# Mutating a nanobody against an Algoriphagus DUF6933 protein

The starting design was a 120-residue nanobody, modelled against a helical surface of a DUF6933 domain-containing protein from Algoriphagus.

Target sequence: MSTQIYVSKKLEKLIKNYITPSGSTENTGILGKWNATVFFTSGRKNWLLYNPKTHYSLILENLSAKDLPNIREMIAEELQLQLTVDGIDATQEQVNWLMDEINFLPTDADRSATAHINQLLYIIEFHQHPEYYKSLAELNFDLNDRIFSLDGSSRFTQLTKPKEQMKKILGVYLASSQDKPINPSQLN

Starting nanobody: QVQLQESGGGLVQAGGSLRLSCAASGSLSGLLGIGWYRQAPGKQRELVAAITFDNYPLYANSVKGRFTISRDNAANTVYLQMNSLKPEDTAVYYCNVELFLGDDKIEDYWGQGTQVTVSS

The predicted pose of the binder on its target:
Amino acid sequence: MSTQIYVSKKLEKLIKNYITPSGSTENTGILGKWNATVFFTSGRKNWLLYNPKTHYSLILENLSAKDLPNIREMIAEELQLQLTVDGIDATQEQVNWLMDEINFLPTDADRSATAHINQLLYIIEFHQHPEYYKSLAELNFDLNDRIFSLDGSSRFTQLTKPKEQMKKILGVYLASSQDKPINPSQLN
Amino acid sequence: QVQLQESGGGLVQAGGSLRLSCAASGSLSGLLGIGWYRQAPGKQRELVAAITFDNYPLYANSVKGRFTISRDNAANTVYLQMNSLKPEDTAVYYCNVELFLGDDKIEDYWGQGTQVTVSS
Repeated sequence: MSTQIYVSKKLEKLIKNYITPSGSTENTGILGKWNATVFFTSGRKNWLLYNPKTHYSLILENLSAKDLPNIREMIAEELQLQLTVDGIDATQEQVNWLMDEINFLPTDADRSATAHINQLLYIIEFHQHPEYYKSLAELNFDLNDRIFSLDGSSRFTQLTKPKEQMKKILGVYLASSQDKPINPSQLN
Repeated sequence: QVQLQESGGGLVQAGGSLRLSCAASGSLSGLLGIGWYRQAPGKQRELVAAITFDNYPLYANSVKGRFTISRDNAANTVYLQMNSLKPEDTAVYYCNVELFLGDDKIEDYWGQGTQVTVSS
């Protein structure tokens, strides 16, 4: 299985030599695809990765061309760190397996994912103003701790957080990879 | 085209409360956020509060803890509950909608504004 990361046109221009040719089939891991873009703060390049299945966000700060040979490892390391911050117990080895064989692809033109990414960038840009500044690390936590509705309603049973959706999807996977019995309450 | 109609402004004594409403009509395809700006005489327009498409609230530090933004998704209406009002909150309050139109184009739409006056 491989991890498909669909990049925006802006990001594609920066990583042309790392783009997998189109025509690859998409047997993706349990997290499904990611969509990614580049954004700038204080003259520094940053990547925003977004997972449509969970709404989970991952920010890689201050990247340059010298980081590209190691970018796949950096993504997995940053994901492990962010999962730990969000109270999701996963070893680096488990995360390396989750994010195995990362492929960067041209945009899949997913309008829903693009709209969500632009909303996340709206929040990030708001907090770059000195009056209400937040660091990108603080924002990455806040973006995964925000409340959203699974179906667009305000019903209590539909309200959740990106980190809770990530926790839900990984709960079955991480339990199986630790050779623990599956709790019957976790099957649904 | 997006049309915005503000309401709920007026005169209130310091320490009082007001609730502003903004009803949006027209297409909100590509919505990034809906919010409130204010402009006092002789000052630049400043952000007060915004709520994203995904109902994430954003506040200027000057109003955090006193103002609450909320959205009625079914009615495309955004509310600003303003509590513990101060004379410094006196301004014209504008509703704003920001849309992503594709091809990196972002456009702002503005209402005509509603006056809020806080007397000491």

Residues are numbered sequentially along each chain, without an antibody numbering scheme. All structures and outcomes here were computed from models of the interface, not measured.

The nanobody's CDR2 loop placed Thr52, Phe53, Tyr56 and Leu58 along the target's Gln119, Tyr122, Ile123 and Phe126, while its Asp54 formed a salt bridge with target Arg146. Leu32 in CDR1 lay against target Asn118, Gln119 and Tyr122. From CDR3, Glu98 met target Tyr122, Phe100 met target Asn118, and Asp104 paired with target Lys10. Framework residues Leu47 and Asn61 reached the target's Phe126, Glu131 and Tyr132.

This was the first working design, the best so far, against which mutants were compared. Every mutation below is in the nanobody.

## L58K

Predicted binding under L58K was impaired. Leu58 had rested against the target's Tyr122 and Phe126, and the lysine mutant could not be placed reliably. A charged amine is probably a poor replacement for a hydrocarbon beside these two rings.

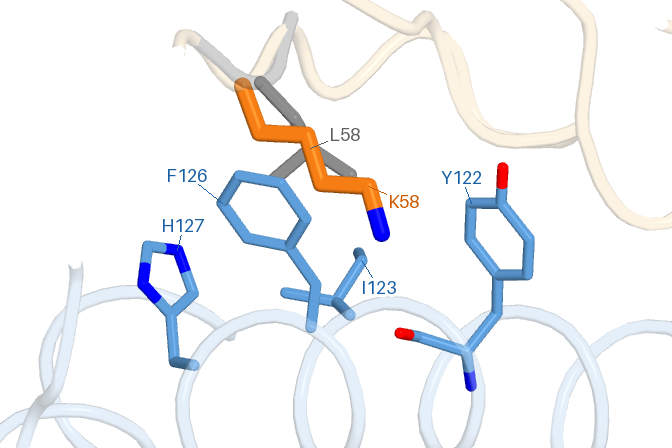
L58K is laid onto the earlier design's pose near target Tyr122, Ile123, Phe126 and His127, with the old side chain gray, the new one orange and target residues blue. Throughout, dashed lines are the polar contacts of just the one model drawn; the text goes by what most predictions agree on, which may be fewer bonds.

## Y59L

Carrying Y59L, the binder was expected to attach about as firmly as before. Tyr59 in CDR2 only grazed target Phe126 and Tyr132, and leucine still brushed Phe126. So marginal a contact probably had little to lose, and the working design kept tyrosine.

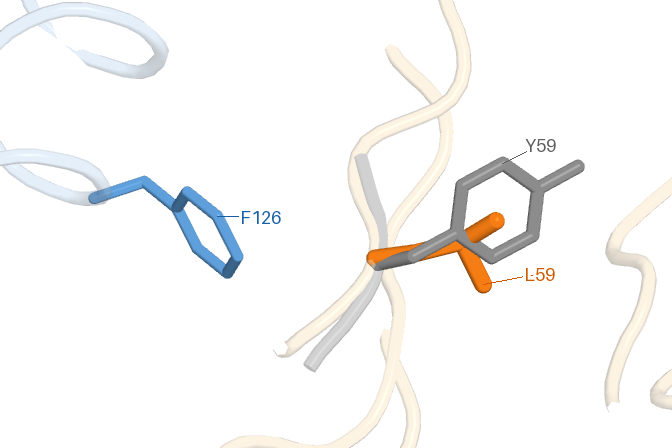
Y59L is shown beside target Phe126.

## G33M

Introducing G33M gave looser predicted binding. Gly33 in CDR1 lay just within reach of target Tyr122, and methionine left the binding position uncertain. Glycine has no side chain, so there may have been little room for one.

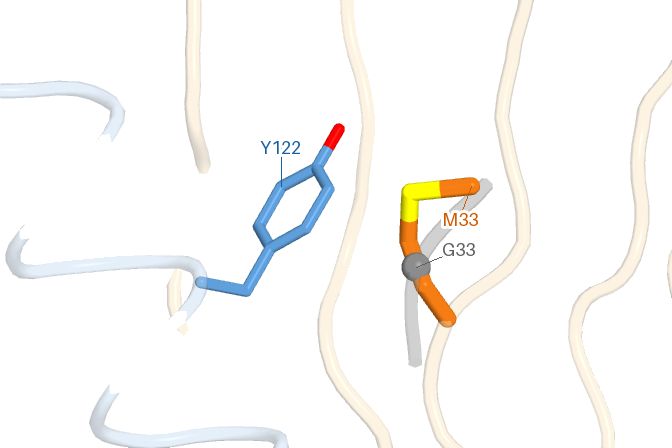
G33M is shown beside target Tyr122.

## D104W

Scoring placed D104W below the working design as a predicted binder. Asp104 had formed a salt bridge with target Lys10, and the mutant had no dependable fit. Either the lost charge or tryptophan's bulk could have been responsible.

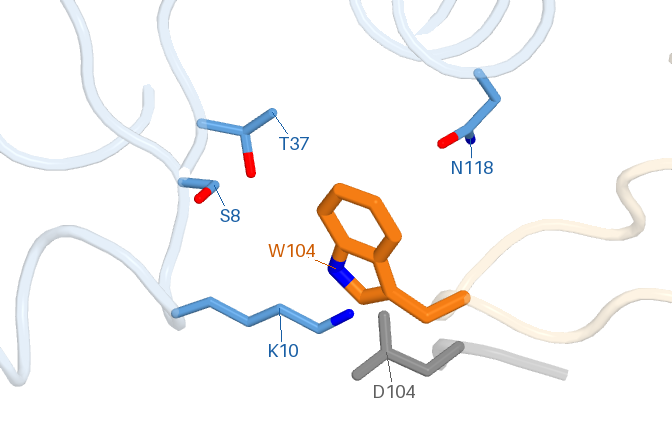
D104W is shown with target Ser8, Lys10, Thr37 and Asn118.

## Y56W + F100N

With Y56W + F100N, the binder likely ranked below the working design. Tyr56 had lain against target Ile123 and Arg146, and Phe100 against target Asn118. One ring grew while the other became a small polar group, and without a trustworthy model their effects could not be separated.

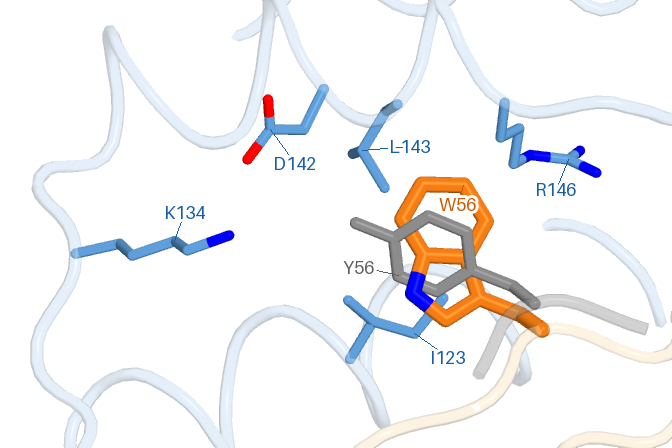
Y56W is shown with target Ile123, Lys134, Asp142 and Arg146.

## D54L

Modelled binding under D54L was impaired. Leucine is similar to aspartate in shape but cannot form its salt bridge with target Arg146. The mutant found no reliable position, suggesting that this spot needed polarity.

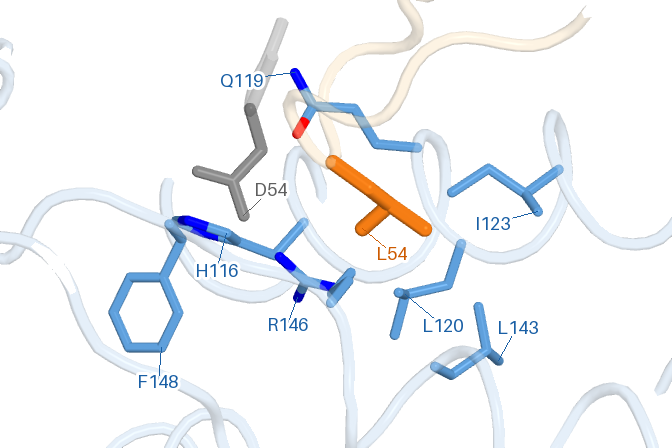
D54L is laid onto the earlier design's pose near target Gln119, Ile123, Arg146 and Phe148.

## Y56I + F100L

Carrying Y56I + F100L, the binder was predicted to attach less firmly. Aliphatic side chains replaced the rings that had met target Ile123, Arg146 and Asn118, and the arrangement became uncertain. Flat rings often lie well against arginine, which may have made Tyr56 hard to replace.

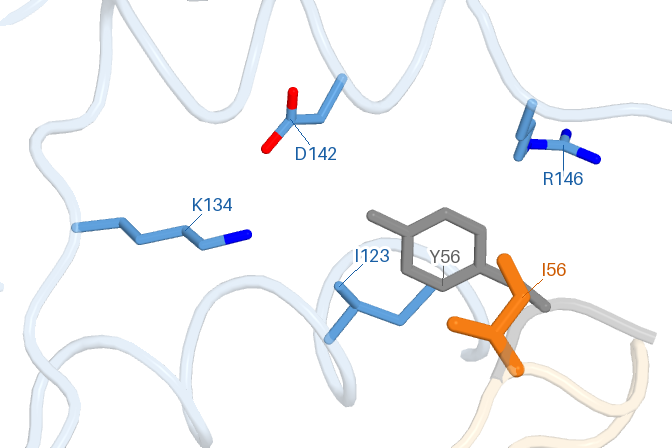
Y56I is shown with target Ile123, Lys134, Asp142 and Arg146.

## E98K + F100L

Introducing E98K + F100L gave much tighter predicted binding, and this became the working design. Lys98 met target Tyr122 and Leu100 met target Asn118, just as their predecessors had, so the contacts alone did not explain the gain. Lysine's positive charge may suit an aromatic ring better than glutamate's negative one, though neither mutation was isolated. Leucine's acceptance here also cast suspicion on Y56I in the previous mutant.

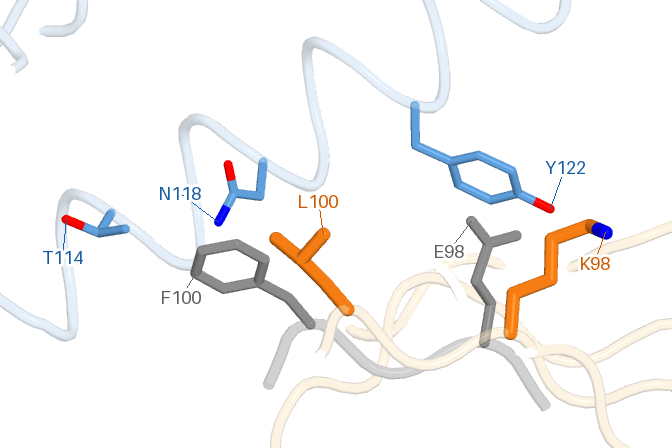
E98K + F100L is shown with target Thr114, Asn118 and Tyr122.

## Y56W

Scoring put Y56W alone far below the new working design as a predicted binder. Where tyrosine had fitted against target Ile123 and Arg146, tryptophan produced no convincing complex. Being aromatic was apparently insufficient: tyrosine's size or hydroxyl probably mattered too.

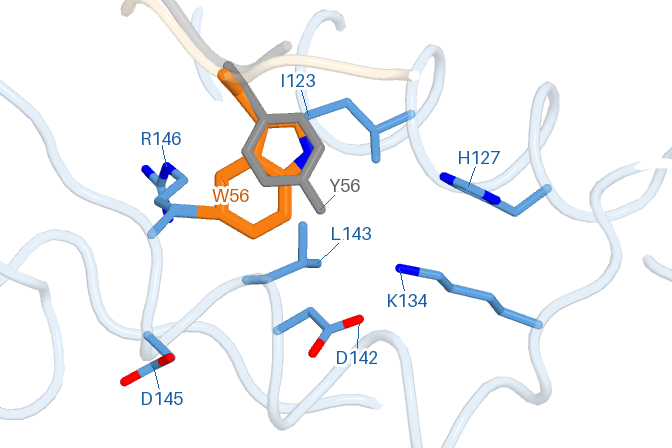
Y56W is shown with target Ile123, His127, Asp142 and Arg146.

## L32H + D54L

With L32H + D54L, the binder likely ranked far below the working design. There, Leu32 touched target Asn118, and Asp54 had a backbone hydrogen bond with target Gln119. The mutant could not be positioned reliably. Since D54L had already been unfavorable alone, this said little about histidine.

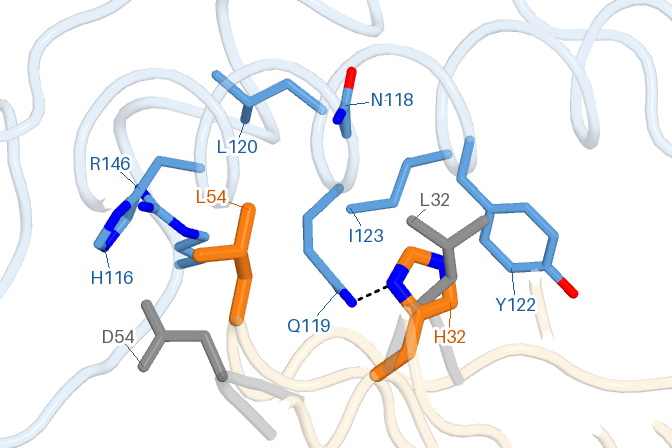
L32H + D54L is shown with target Asn118, Gln119, Tyr122 and Arg146.

## G33W + K98I

Predicted binding under G33W + K98I was severely impaired. Both new side chains touched target Tyr122, and the binder's Leu32 and Asp54 gained contacts. However, its Thr52 and Leu58 lost Tyr122, and its Leu100 lost target Asn118. Tryptophan may have crowded its neighbors away, consistent with G33M, but lysine's charge was also gone. New contacts did not guarantee a better design.

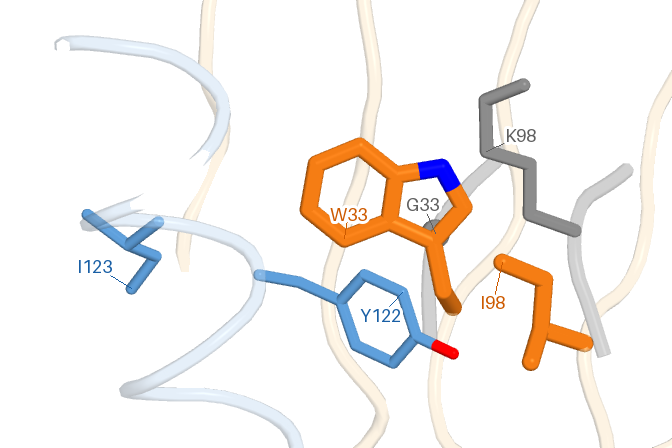
G33W + K98I is shown with target Tyr122 and Ile123.

## L32W + N55Y + L100S

Carrying L32W + N55Y + L100S, the binder was expected to attach far less firmly. Both leucines had touched target Asn118, whereas Asn55 in CDR2 had no consistent partner. No reliable complex emerged. Enlarging one leucine and shrinking the other may have spoiled the fit around Asn118, but blame could not be assigned.

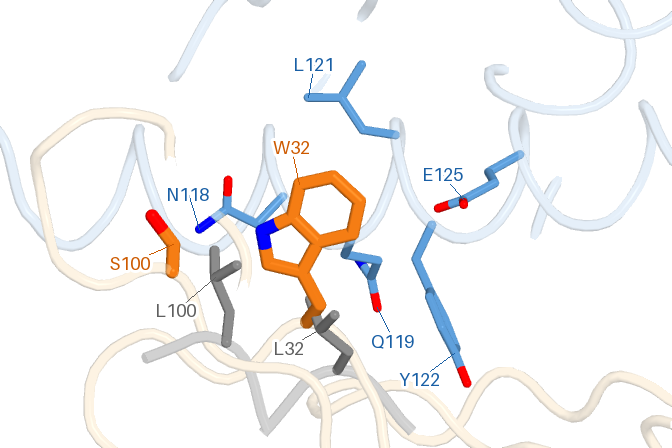
L32W and L100S are shown with target Asn118, Gln119, Leu121 and Tyr122.

## D54V + L58V

Introducing D54V + L58V gave much looser predicted binding and an uncertain placement. Asp54 had shared a backbone hydrogen bond with target Gln119, and Leu58 had covered target Tyr122 and Phe126. Valine removed polarity from the first position and reach from the second, either of which could have hurt.

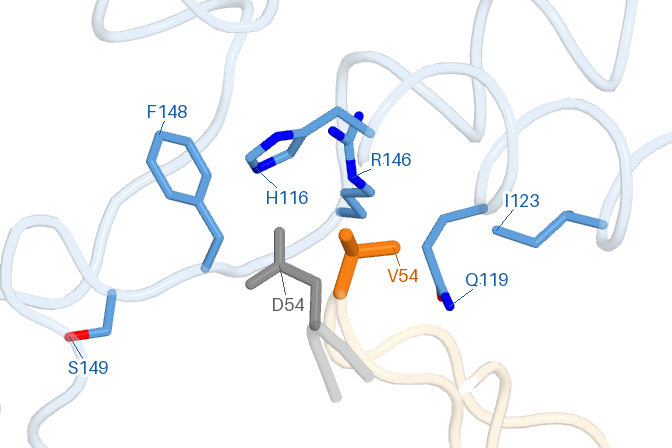
D54V is shown with target His116, Gln119, Arg146 and Phe148.

## G30D

Scoring placed G30D above the working design as a predicted binder, and it was carried forward. Gly30 in CDR1 had no lasting target contact, whereas aspartate formed a salt bridge with target Arg111. This new charge pair, made without sacrificing an existing side chain, probably explained the gain.

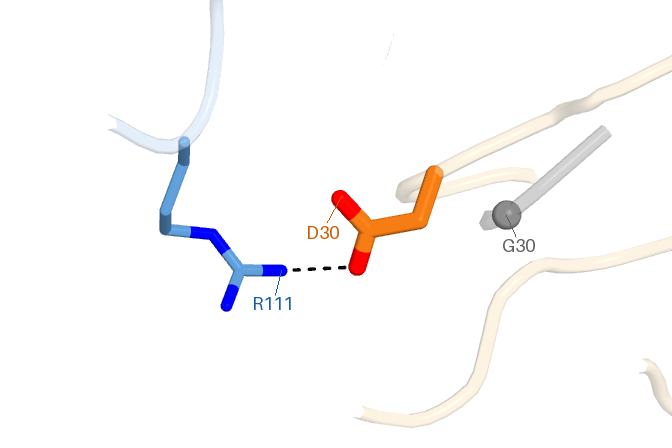
G30D is shown with target Arg111.

## K98E + D103S

With K98E + D103S, the binder likely ranked far below the working design. Lys98 had lain against target Tyr122, and Asp103 in CDR3 had a backbone hydrogen bond with target Asn118. The mutant's position was unresolved. The loss on restoring glutamate fitted a preference for lysine, although D103S might also have disturbed the loop.

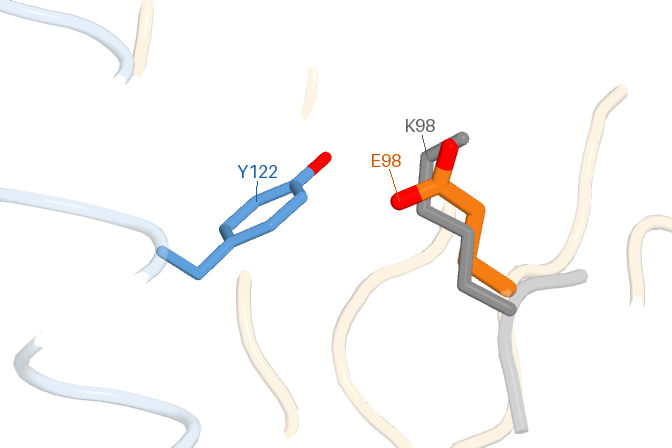
K98E is shown beside target Tyr122.

## F53A

Modelled binding under F53A was impaired. Phe53 had covered target Ala115, His116 and Gln119, but alanine reached only Gln119. The binder's Leu32 and Thr52 also lost that glutamine, including Thr52's hydrogen bond. Its Asp54 regained the salt bridge with target Arg146, apparently too little to compensate.

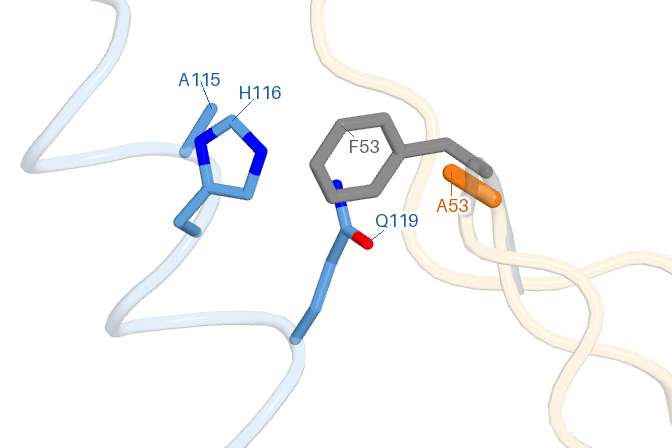
F53A is shown with target Ala115, His116 and Gln119.

## L32I + D104G + I106V

Carrying L32I + D104G + I106V, the binder was predicted to attach more firmly, and it became the working design. Ile32 kept leucine's contacts with target Asn118, Gln119 and Tyr122 and added Ala115. Val106 in CDR3 reached target Asn118, which isoleucine had not, while Gly104 gave up the salt bridge with target Lys10.

Elsewhere, the binder's Ala50 replaced Thr52 against target Tyr122, its Asp54 gained a hydrogen bond to target Gln119, and its Leu100 traded target Asn118 for a backbone hydrogen bond with Arg111. No single mutation could be credited, but the Lys10 bridge was dispensable here, hinting that bulk had been the trouble with D104W.

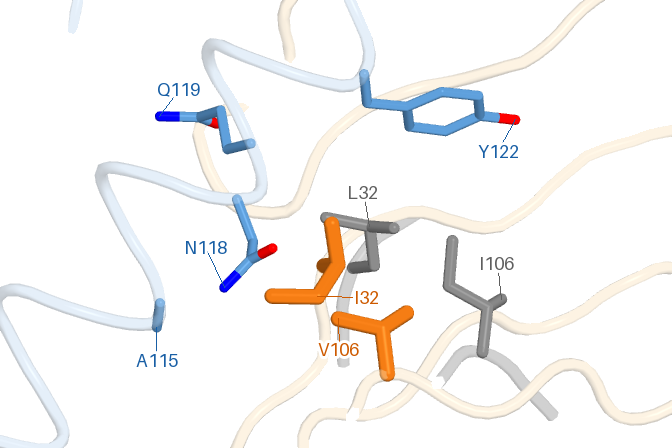
L32I and I106V are shown with target Ala115, Asn118, Gln119 and Tyr122.

## F53A + L101S

Introducing F53A + L101S gave tighter predicted binding, and both were kept. Alanine again lost target Ala115 and His116, and the binder's Thr52 and Asp54 each lost a hydrogen bond to target Gln119. In CDR3, Ser101 kept leucine's backbone hydrogen bond with target Arg111, and neighboring Gly102 added another. Serine may have helped the loop settle around that arginine. However, the background had also changed since F53A was tried alone, so serine's contribution was not isolated.

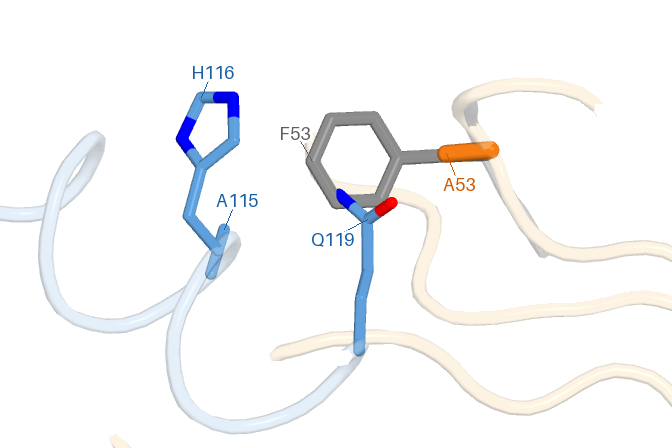
F53A is shown with target Ala115, His116 and Gln119.

## The final design

The best design overall carried G30D + L32I + F53A + E98K + F100L + L101S + D104G + I106V. Its predicted binding was far better than the starting design's, and its interface was modelled with confidence.

Final nanobody: QVQLQESGGGLVQAGGSLRLSCAASGSLSDLIGIGWYRQAPGKQRELVAAITADNYPLYANSVKGRFTISRDNAANTVYLQMNSLKPEDTAVYYCNVKLLSGDGKVEDYWGQGTQVTVSS

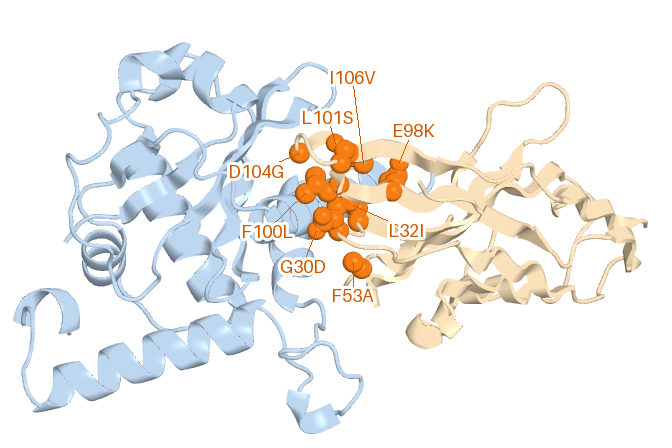
The final complex shows the target in pale blue and the binder in pale orange, with side chains that differ from the start as orange spheres.

## What this target wants from a binder

The predictions favored closely fitted side chains along the target's helical surface from Ala115 to Phe126. In the binder, that meant a medium aliphatic residue at 32, leucine at 58, tyrosine at 56 against target Ile123 and Arg146, and lysine at 98 against target Tyr122. Aspartate was preferred at binder position 54, near target Gln119 and Phe148. Framework Leu47, Ala60 and Asn61 extended the interface but were never varied.

At target Arg111, the models favored an acidic partner at binder position 30 and backbone hydrogen bonds from positions 100 to 102, with leucine at 100 also covering target Thr114 and Ala115. Small residues at binder positions 53, 101, 104 and 106 succeeded in combination, although alanine at 53 was unfavorable alone.

The predictions argued against bulk at binder positions 33 and 104, hydrophobic replacements at 54, tryptophan or probably isoleucine at 56, and a positive charge at 58.